The target is a DUF4259 domain-containing protein: MGTWGSGIYENDSTRDYIDGIIDNISNAVRDIVKRDYMLLHAGMPQSDLFMCYIDLLNAICSRHDLYTSLPDAEVVRKWKAKYMEVWEFTVGECDPAEDYRRERAVVLNESFDNLIALASKKNESTKL

The starting design is a 69-residue minibinder: MSEKARKFVETVLDNIPPDDEEILTEQAKDNPEEILEYVEELLKETDDKEDRAIYFFLKMMLKKLIKEQ

Here is the predicted structure of the unmutated complex.
């Protein structure tokens, strides 16, 4: 078990632990995409929980170099594509206010796009 | 409505979750218009939120399939 700096995550103990958390959240998203895809209707709790997981990944992986533990950007792009297709098809059935639909679409796209950007960075971080 | 359409929807509901849209598309390819019509009838009468989510998903899938044919 090694230590390579004085930062909170610059040792094997904390890195093994936080990578496990990131993997658990990523696997929860994969499981929703794999087993609950049909339930991602904009009015269902699964749709909201999906975005909670994405937000947790953003929050954790935007700090330090923790983005190196994310899935590949193409995996995250597939998550976005599947989620947004169902959301856009189903959100109108929830009778939302016009401002909600427009504003929610911005929130959803920004959350996914930030995570995609973080996942894309991991291949470039090796240039140090 | 069509017995094939009814059996398709019953199979989806009994085997939740079939998590592969391609398999569902293949099973629906011979009669997608009949299945869509049945799903739309079910949506008129169904109050259960989980069933409605599944029916809306099927509606989305079937409209895509019909458009591609």
């Amino acid at each position: 078990m090694g230590t390579w700096g004085s930062g909170i995550y610059e040792n094997d103990s904390t890195r093994d632990y936080i990578d496990g958390i990131i993997d658990n959240i990523s696997n929860a998203v994969r499981d929703i995409v794999k087993r609950d895809y049909m339930l991602l209707h904009a009015g269902m709790p699964q749709s909201d929980l999906f975005m909670c997981y994405i937000d947790l990944l953003n929050a954790i992986c935007s700090r330090h170099d923790l983005y190196t533990s994310l899935p590949d950007a193409e995996v995250v792009r597939k998550w976005k594509a599947k989620y947004m297709e169902v959301w856009e098809f189903t959100v109108g059935e929830c009778d939302p206010a016009e401002d909600y639909r427009r504003e929610r679409a911005v929130v959803l796209n920004e959350s996914f796009d930030n995570l995609i950007a973080l996942a894309s960075k991991k291949n470039e971080s090796t240039k140090l | 409505m069509s017995e094939k359409a009814r059996k398709f929807v019953e199979t989806v509901l009994d085997n939740i979750p079939p998590d592969d849209e391609e398999i569902l598309t293949e099973q629906a390819k011979d009669n997608p218009e009949e299945i869509l019509e049945y799903v739309e009838e079910l949506l008129k009468e169904t109050d259960d939120k989980e069933d409605r989510a599944i029916y809306f998903f099927l509606k989305m899938m079937l409209k895509k399939l019909i458009k591609e044919q």

Every structure and outcome here comes from computation, so the verdicts reflect predicted interfaces and not measured binding.

What does A53L/M60K do to the binder's helix 4?

Prediction: The variant underperforms the starting design by a wide margin in silico. Binder A53 originally nestles against target L39, H41 and M44, while binder M60 lies across target E85, V86 and F89. After the edits, the binder cannot be placed reliably. Leucine may be too bulky, or lysine too polar, but this trial cannot separate them.

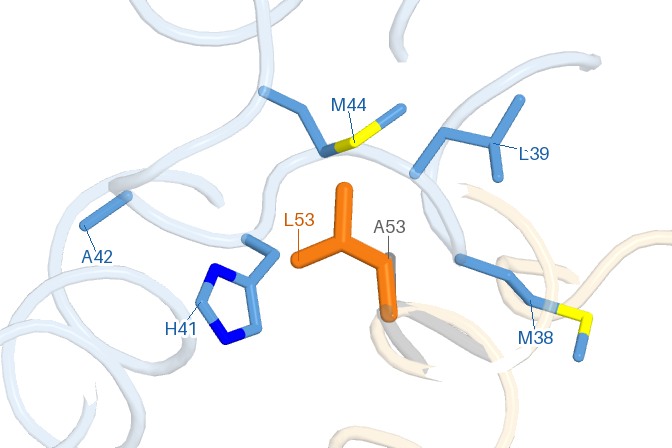
A53L is overlaid on the earlier pose, with the old side chain in gray, the new one in orange, and target M38, L39, H41, A42 and M44 in blue. Each close-up shows one of several predicted models, with close polar atoms joined by dashes; some don't hold up in repeat predictions, and the text doesn't count them.

How does E21A, in the binder's helix 2, fare?

Prediction: It underperforms in silico. Binder E21 sits near the similarly charged target E85, whereas alanine makes no lasting contact. Removing a repulsion might have been expected to help, so the contacts do not explain the loss.

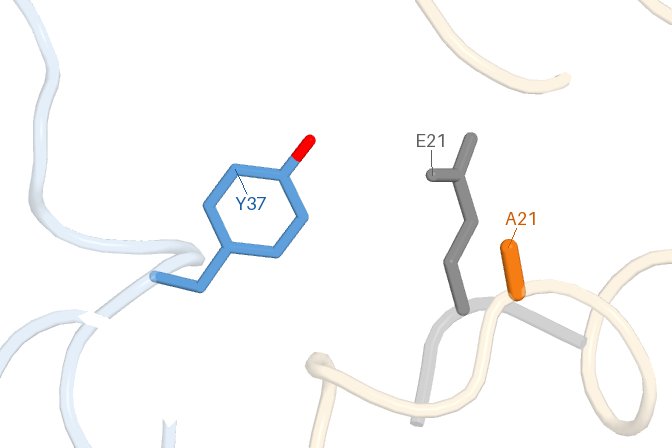
E21A is shown beside target Y37.

What happens with A53V?

Prediction: This edit is predicted to be very harmful. Alanine's fit against target L39, H41 and M44 gives way to a complex with no dependable arrangement. Valine branches right next to the backbone, and the result suggests that this spot has little room for it.

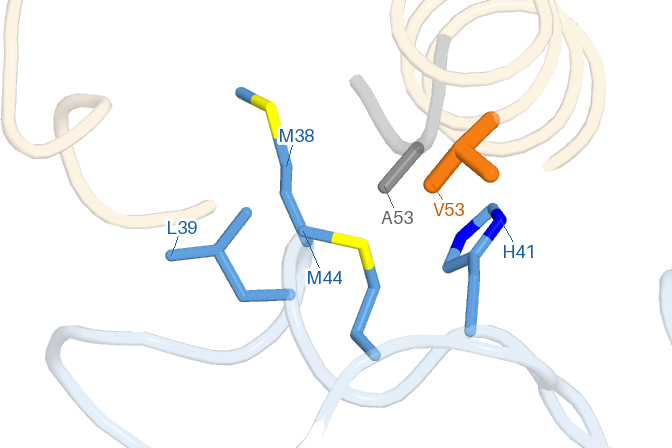
A53V is shown among target M38, L39, H41 and M44.

What about shortening two side chains on helix 4 with K49A/A53G?

Prediction: The pair badly underperforms in silico. Binder K49 only grazes target M44 beforehand, while A53 is well seated against target L39, H41 and M44. The variant has no trustworthy placement. Glycine could leave a gap or loosen the helix, although losing the lysine may also matter. The starting sequence remains the working design.

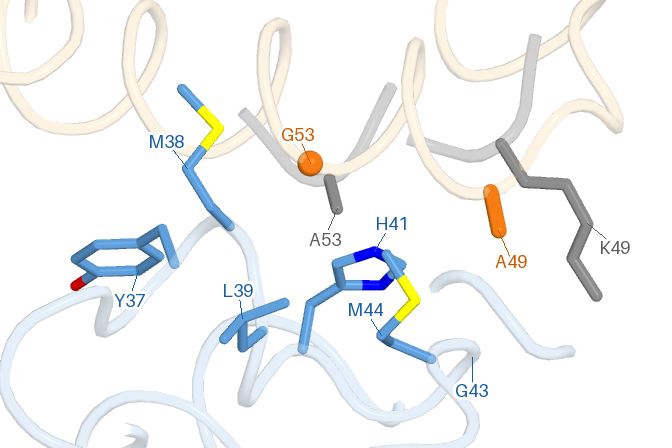
A53G and K49A appear with nearby target residues, including L39, H41 and M44.

What comes of P17R/F57Y, one edit in a loop and one in helix 4?

Prediction: The variant outperforms the working design in silico, and both edits are carried forward. Binder Y57 keeps phenylalanine's packing against target Y37, M38 and V86, and adds a hydrogen bond to target K82, a natural role for its hydroxyl. Binder R17 rests against target R35 as proline did, despite their like charges.

Nearby, binder P18 now meets target Y37, and binder E21 trades its proximity to target E85 for a salt bridge with target K82. Either edit, or both, could account for the gain.

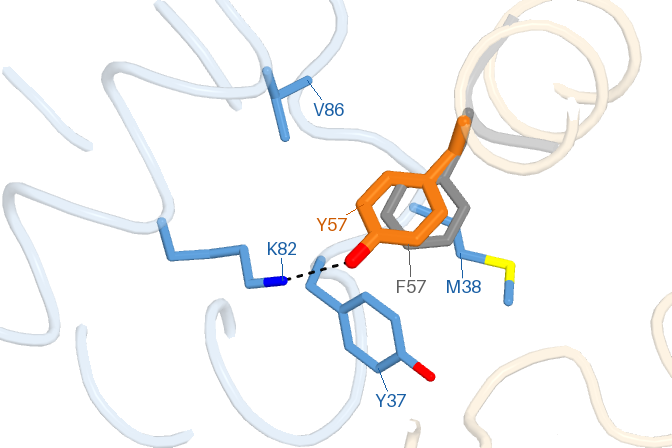
F57Y is shown with target Y37, M38, K82 and V86.

How does the loop respond to P18E?

Prediction: The edit is predicted to be helpful and joins the working design. Binder P18 leans on target Y37, while the glutamate has no steady partner. However, binder D19 and E21 both gain backbone hydrogen bonds to target Y37. Removing the rigid proline may let the loop settle into a better shape.

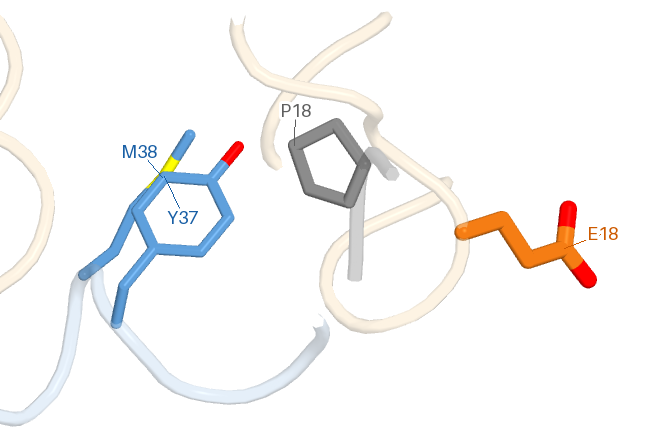
P18E appears near target Y37 and M38.

Does it matter which positive side chain the loop carries, as in R17K?

Prediction: The swap is predicted to be harmless, but brings no gain, so arginine stays. In the working design, binder R17 forms salt bridges with target D31 and D36, and both packs against and makes a backbone hydrogen bond to target R35. Lysine retains only the packing and the D36 bridge, but it also sheds the close like-charge pairing with R35, which may offset the losses.

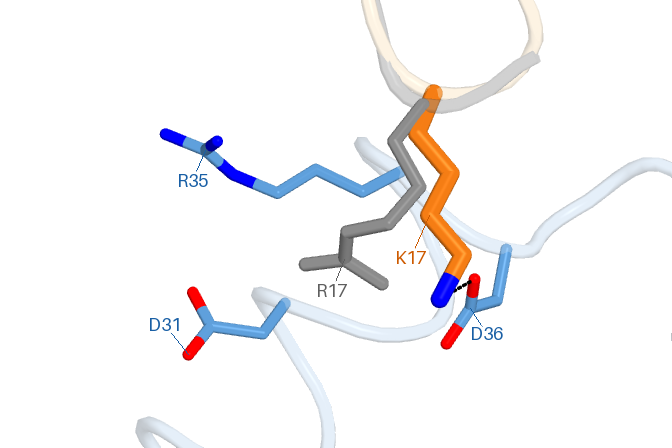
R17K is shown with target D31, R35 and D36.

What follows from D20R/E21L, where the loop enters helix 2?

Prediction: This variant underperforms heavily in silico. Binder D20 only brushes target Y37, and arginine finds no stable contact. Leucine at binder position 21 still lies against Y37, but glutamate's backbone hydrogen bond to it and salt bridge with target K82 are gone. Binder D19 also loses its bond to Y37, and binder R17 its packing against target R35. These polar links probably hold the loop in place, though neither edit can be blamed alone.

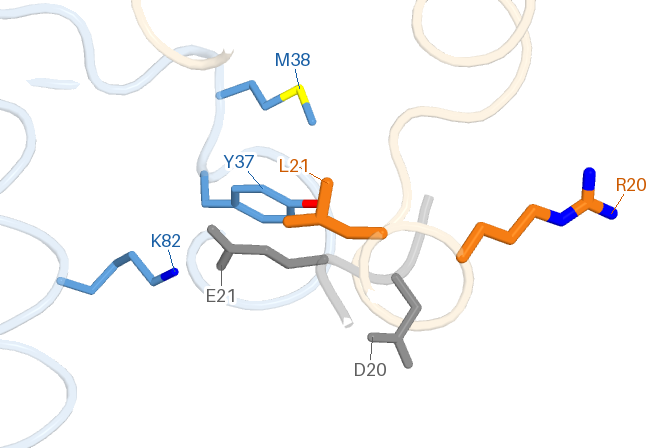
E21L and D20R appear with target Y37, M38 and K82.

How does V12G/L24K/L58R/M60I, spread over three helices, turn out?

Prediction: The combination is predicted to be highly harmful. Beforehand, binder V12 sits against target M38, binder L24 and L58 lightly touch that same methionine, and binder M60 covers target E85, V86 and F89. Afterwards, no reliable binding arrangement emerges. Replacing hydrophobic residues with glycine and charges could disturb the surroundings of M38 or the binder's own fold. Isoleucine's contribution is unknown.

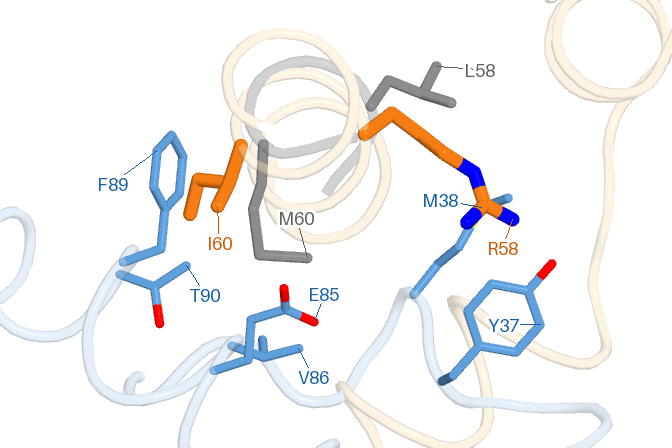
M60I and L58R are overlaid on the earlier pose, near target residues including M38, E85, V86 and F89.

What does a flexible, polar side chain do in A53Q?

Prediction: It underperforms sharply in silico. Alanine's contacts with target L39, H41 and M44 are again replaced by an uncertain placement. Valine and glutamine differ in chemistry, yet both fare poorly as single edits, which points to size as the likely problem.

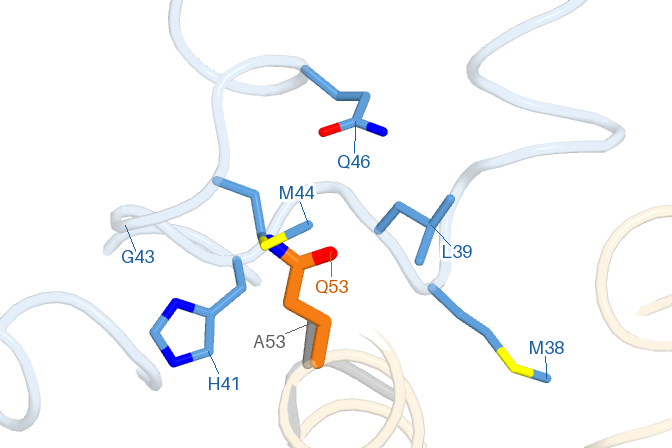
A53Q is overlaid on the earlier pose, among target residues including L39, H41, M44 and Q46.

What is the effect of D19I, which makes a loop position hydrophobic?

Prediction: It outperforms the working design in silico and is kept. Isoleucine preserves aspartate's backbone hydrogen bond to target Y37, so that bond does not appear to need an acidic side chain. The new contact is elsewhere, as binder L24 now packs against Y37. The benefit may therefore be indirect, through a small shift in the loop and helix 2.

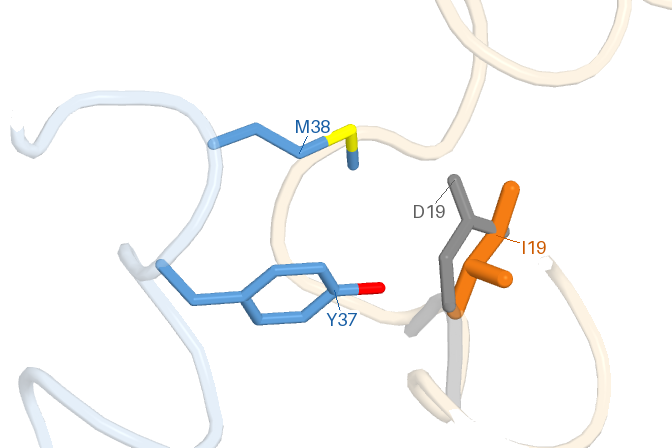
D19I is shown beside target Y37 and M38.

Where does E50T, in helix 4, leave the design?

Prediction: It performs about the same in silico and is not adopted. Binder E50 rests on target L39, whereas the shorter threonine just skims target L39 and M44. That packing seems to contribute little.

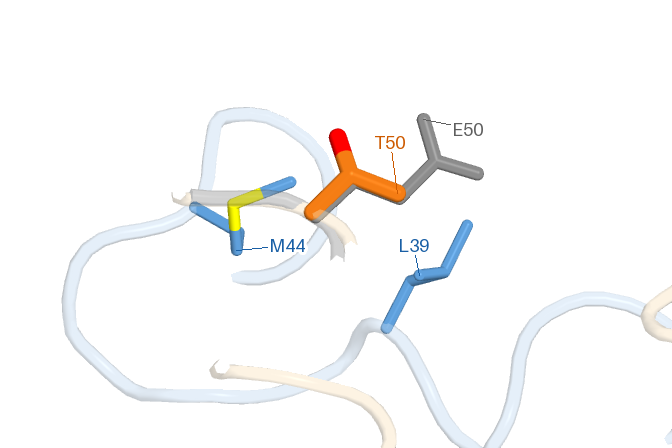
E50T appears with target L39 and M44.

What if D20P puts a proline into the loop?

Prediction: The edit is predicted to be harmless, with no advantage, and the working design is unchanged. Aspartate and proline both make only glancing contact with target Y37, consistent with a position whose side chain does little at the interface.

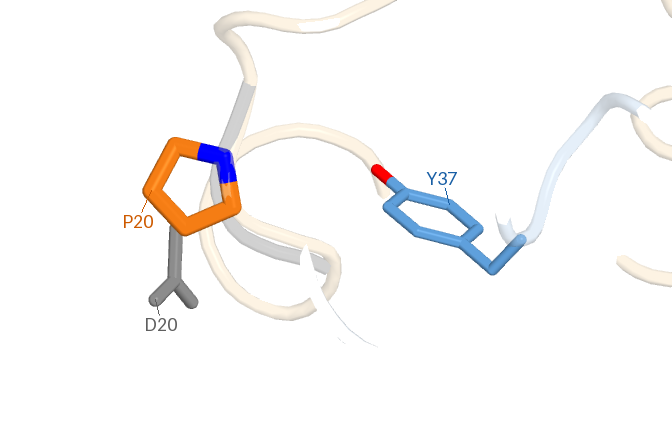
D20P is shown next to target Y37.

How does removing a charge with D30N play out?

Prediction: The result is neutral in silico, and D30 stays. Neither aspartate nor asparagine at this binder loop position maintains contact with the target, so there is probably little for the edit to change.

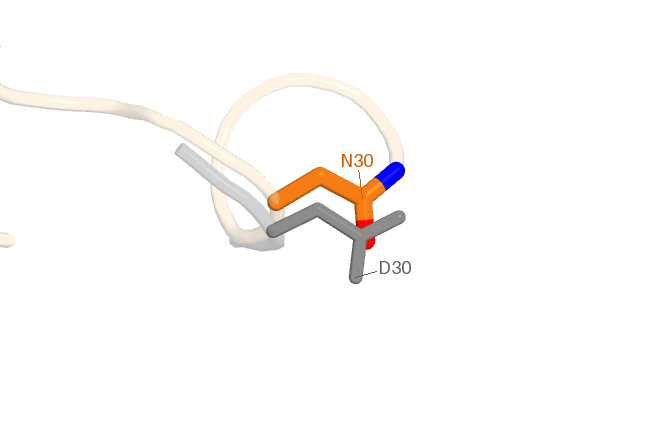
D30N is shown with no target residue close enough to draw.

What does M60K do on its own?

Prediction: It is predicted to be strongly harmful. Lysine still reaches target E85 and F89, and even forms a salt bridge with E85, but loses methionine's contact with target V86. Binder K63 also comes away from target F89, while binder R17 gains a backbone hydrogen bond to target R35. The new polar links apparently cannot repay the cost of putting a charge on this largely hydrophobic patch.

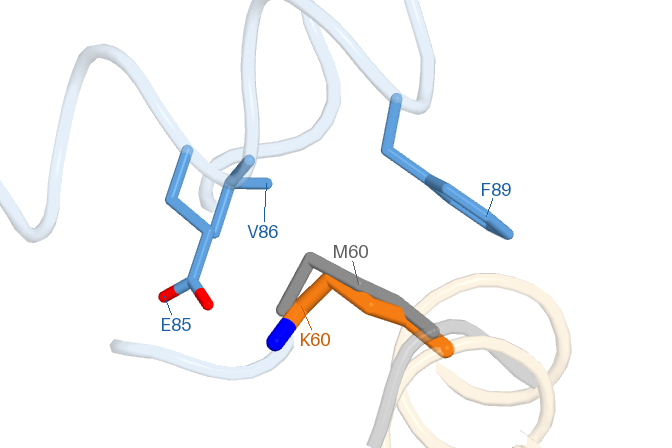
M60K appears with target E85, V86 and F89.

How does helix 4 take R52Q/I54T?

Prediction: The variant greatly underperforms in silico. Binder R52 forms a salt bridge with target E93, while glutamine has no consistent contact. Binder I54 fits against target M38 and L39, which the smaller, more polar threonine scarcely reaches. Binder I16, L24 and F56 also lose their packing against target M38, Y37 and F89, respectively. The damage is widespread and cannot be assigned to one edit.

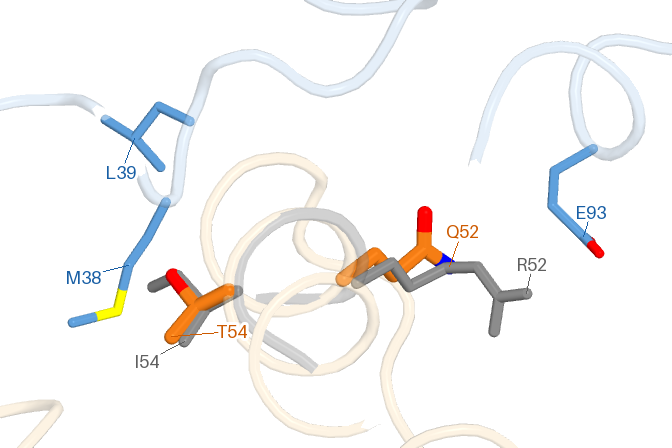
I54T and R52Q are shown with target M38, L39 and E93.

What results from I16H/D20P/M60L/K63L, across the loop and helix 4?

Prediction: The set outperforms the working design in silico, and all four edits are kept. Binder H16 retains isoleucine's contact with target M38 and extends to target L39, while binder P20, like the aspartate, only grazes target Y37. Binder L60 covers target E85, V86 and F89 as methionine did, and binder L63 takes over lysine's contact with F89.

Elsewhere, binder E18 gains a salt bridge with target R35, and binder F56 meets target T90. Leucines plausibly suit the aromatic ring of F89, but no single edit can take the credit, and D20P alone was neutral.

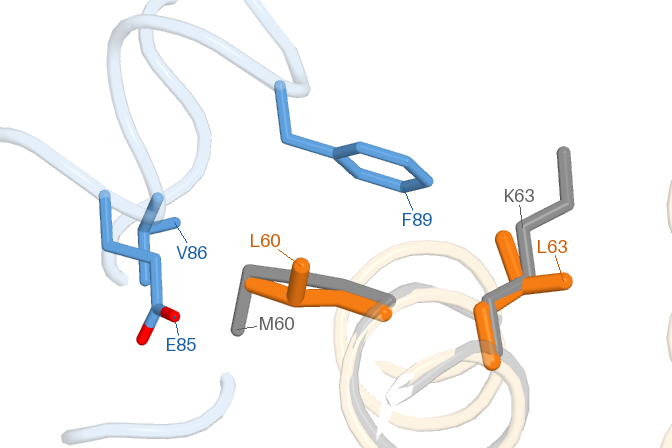
M60L and K63L appear with target E85, V86 and F89.

The best design overall carries I16H/P17R/P18E/D19I/D20P/F57Y/M60L/K63L. It far outperforms the starting design in silico and has a confidently predicted interface.

Its sequence is: MSEKARKFVETVLDNHREIPEEILTEQAKDNPEEILEYVEELLKETDDKEDRAIYFYLKLMLLKLIKEQ

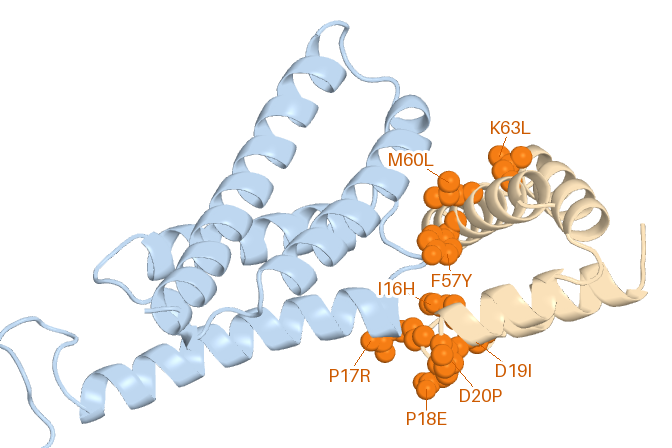
The whole final complex is shown with the target in pale blue, the binder in pale orange, and side chains that differ from the start as orange spheres.

The predictions favor a binder whose helix 4 presents a mostly hydrophobic face to this target. Alanine is preferred at binder position 53, against target L39, H41 and M44. Binder V12, L24 and I54 gather around target M38, and the aromatic binder F56 spans target H41, F89, T90 and E93. At binder position 57, tyrosine combines packing with a hydrogen bond to target K82. Position 60 suits methionine or leucine over target V86 and F89, with binder L63 alongside in the best design.

Around that face, the predictions favor a loop shaped to make backbone hydrogen bonds to target Y37, glutamate at binder position 21 facing target K82, and arginine or lysine at position 17 facing target D36. Binder E18, R52 and K64 add salt bridges with target R35, E93 and E85, respectively. Binder positions 20, 30 and 50 tolerate the single edits tried.

The predictions argue against enlarging binder A53, replacing E21, or putting lysine at position 60, even for a salt bridge. Combined edits also suggest, less directly, avoiding glycine at position 53 and polar or charged replacements for the helical hydrophobic residues around target M38.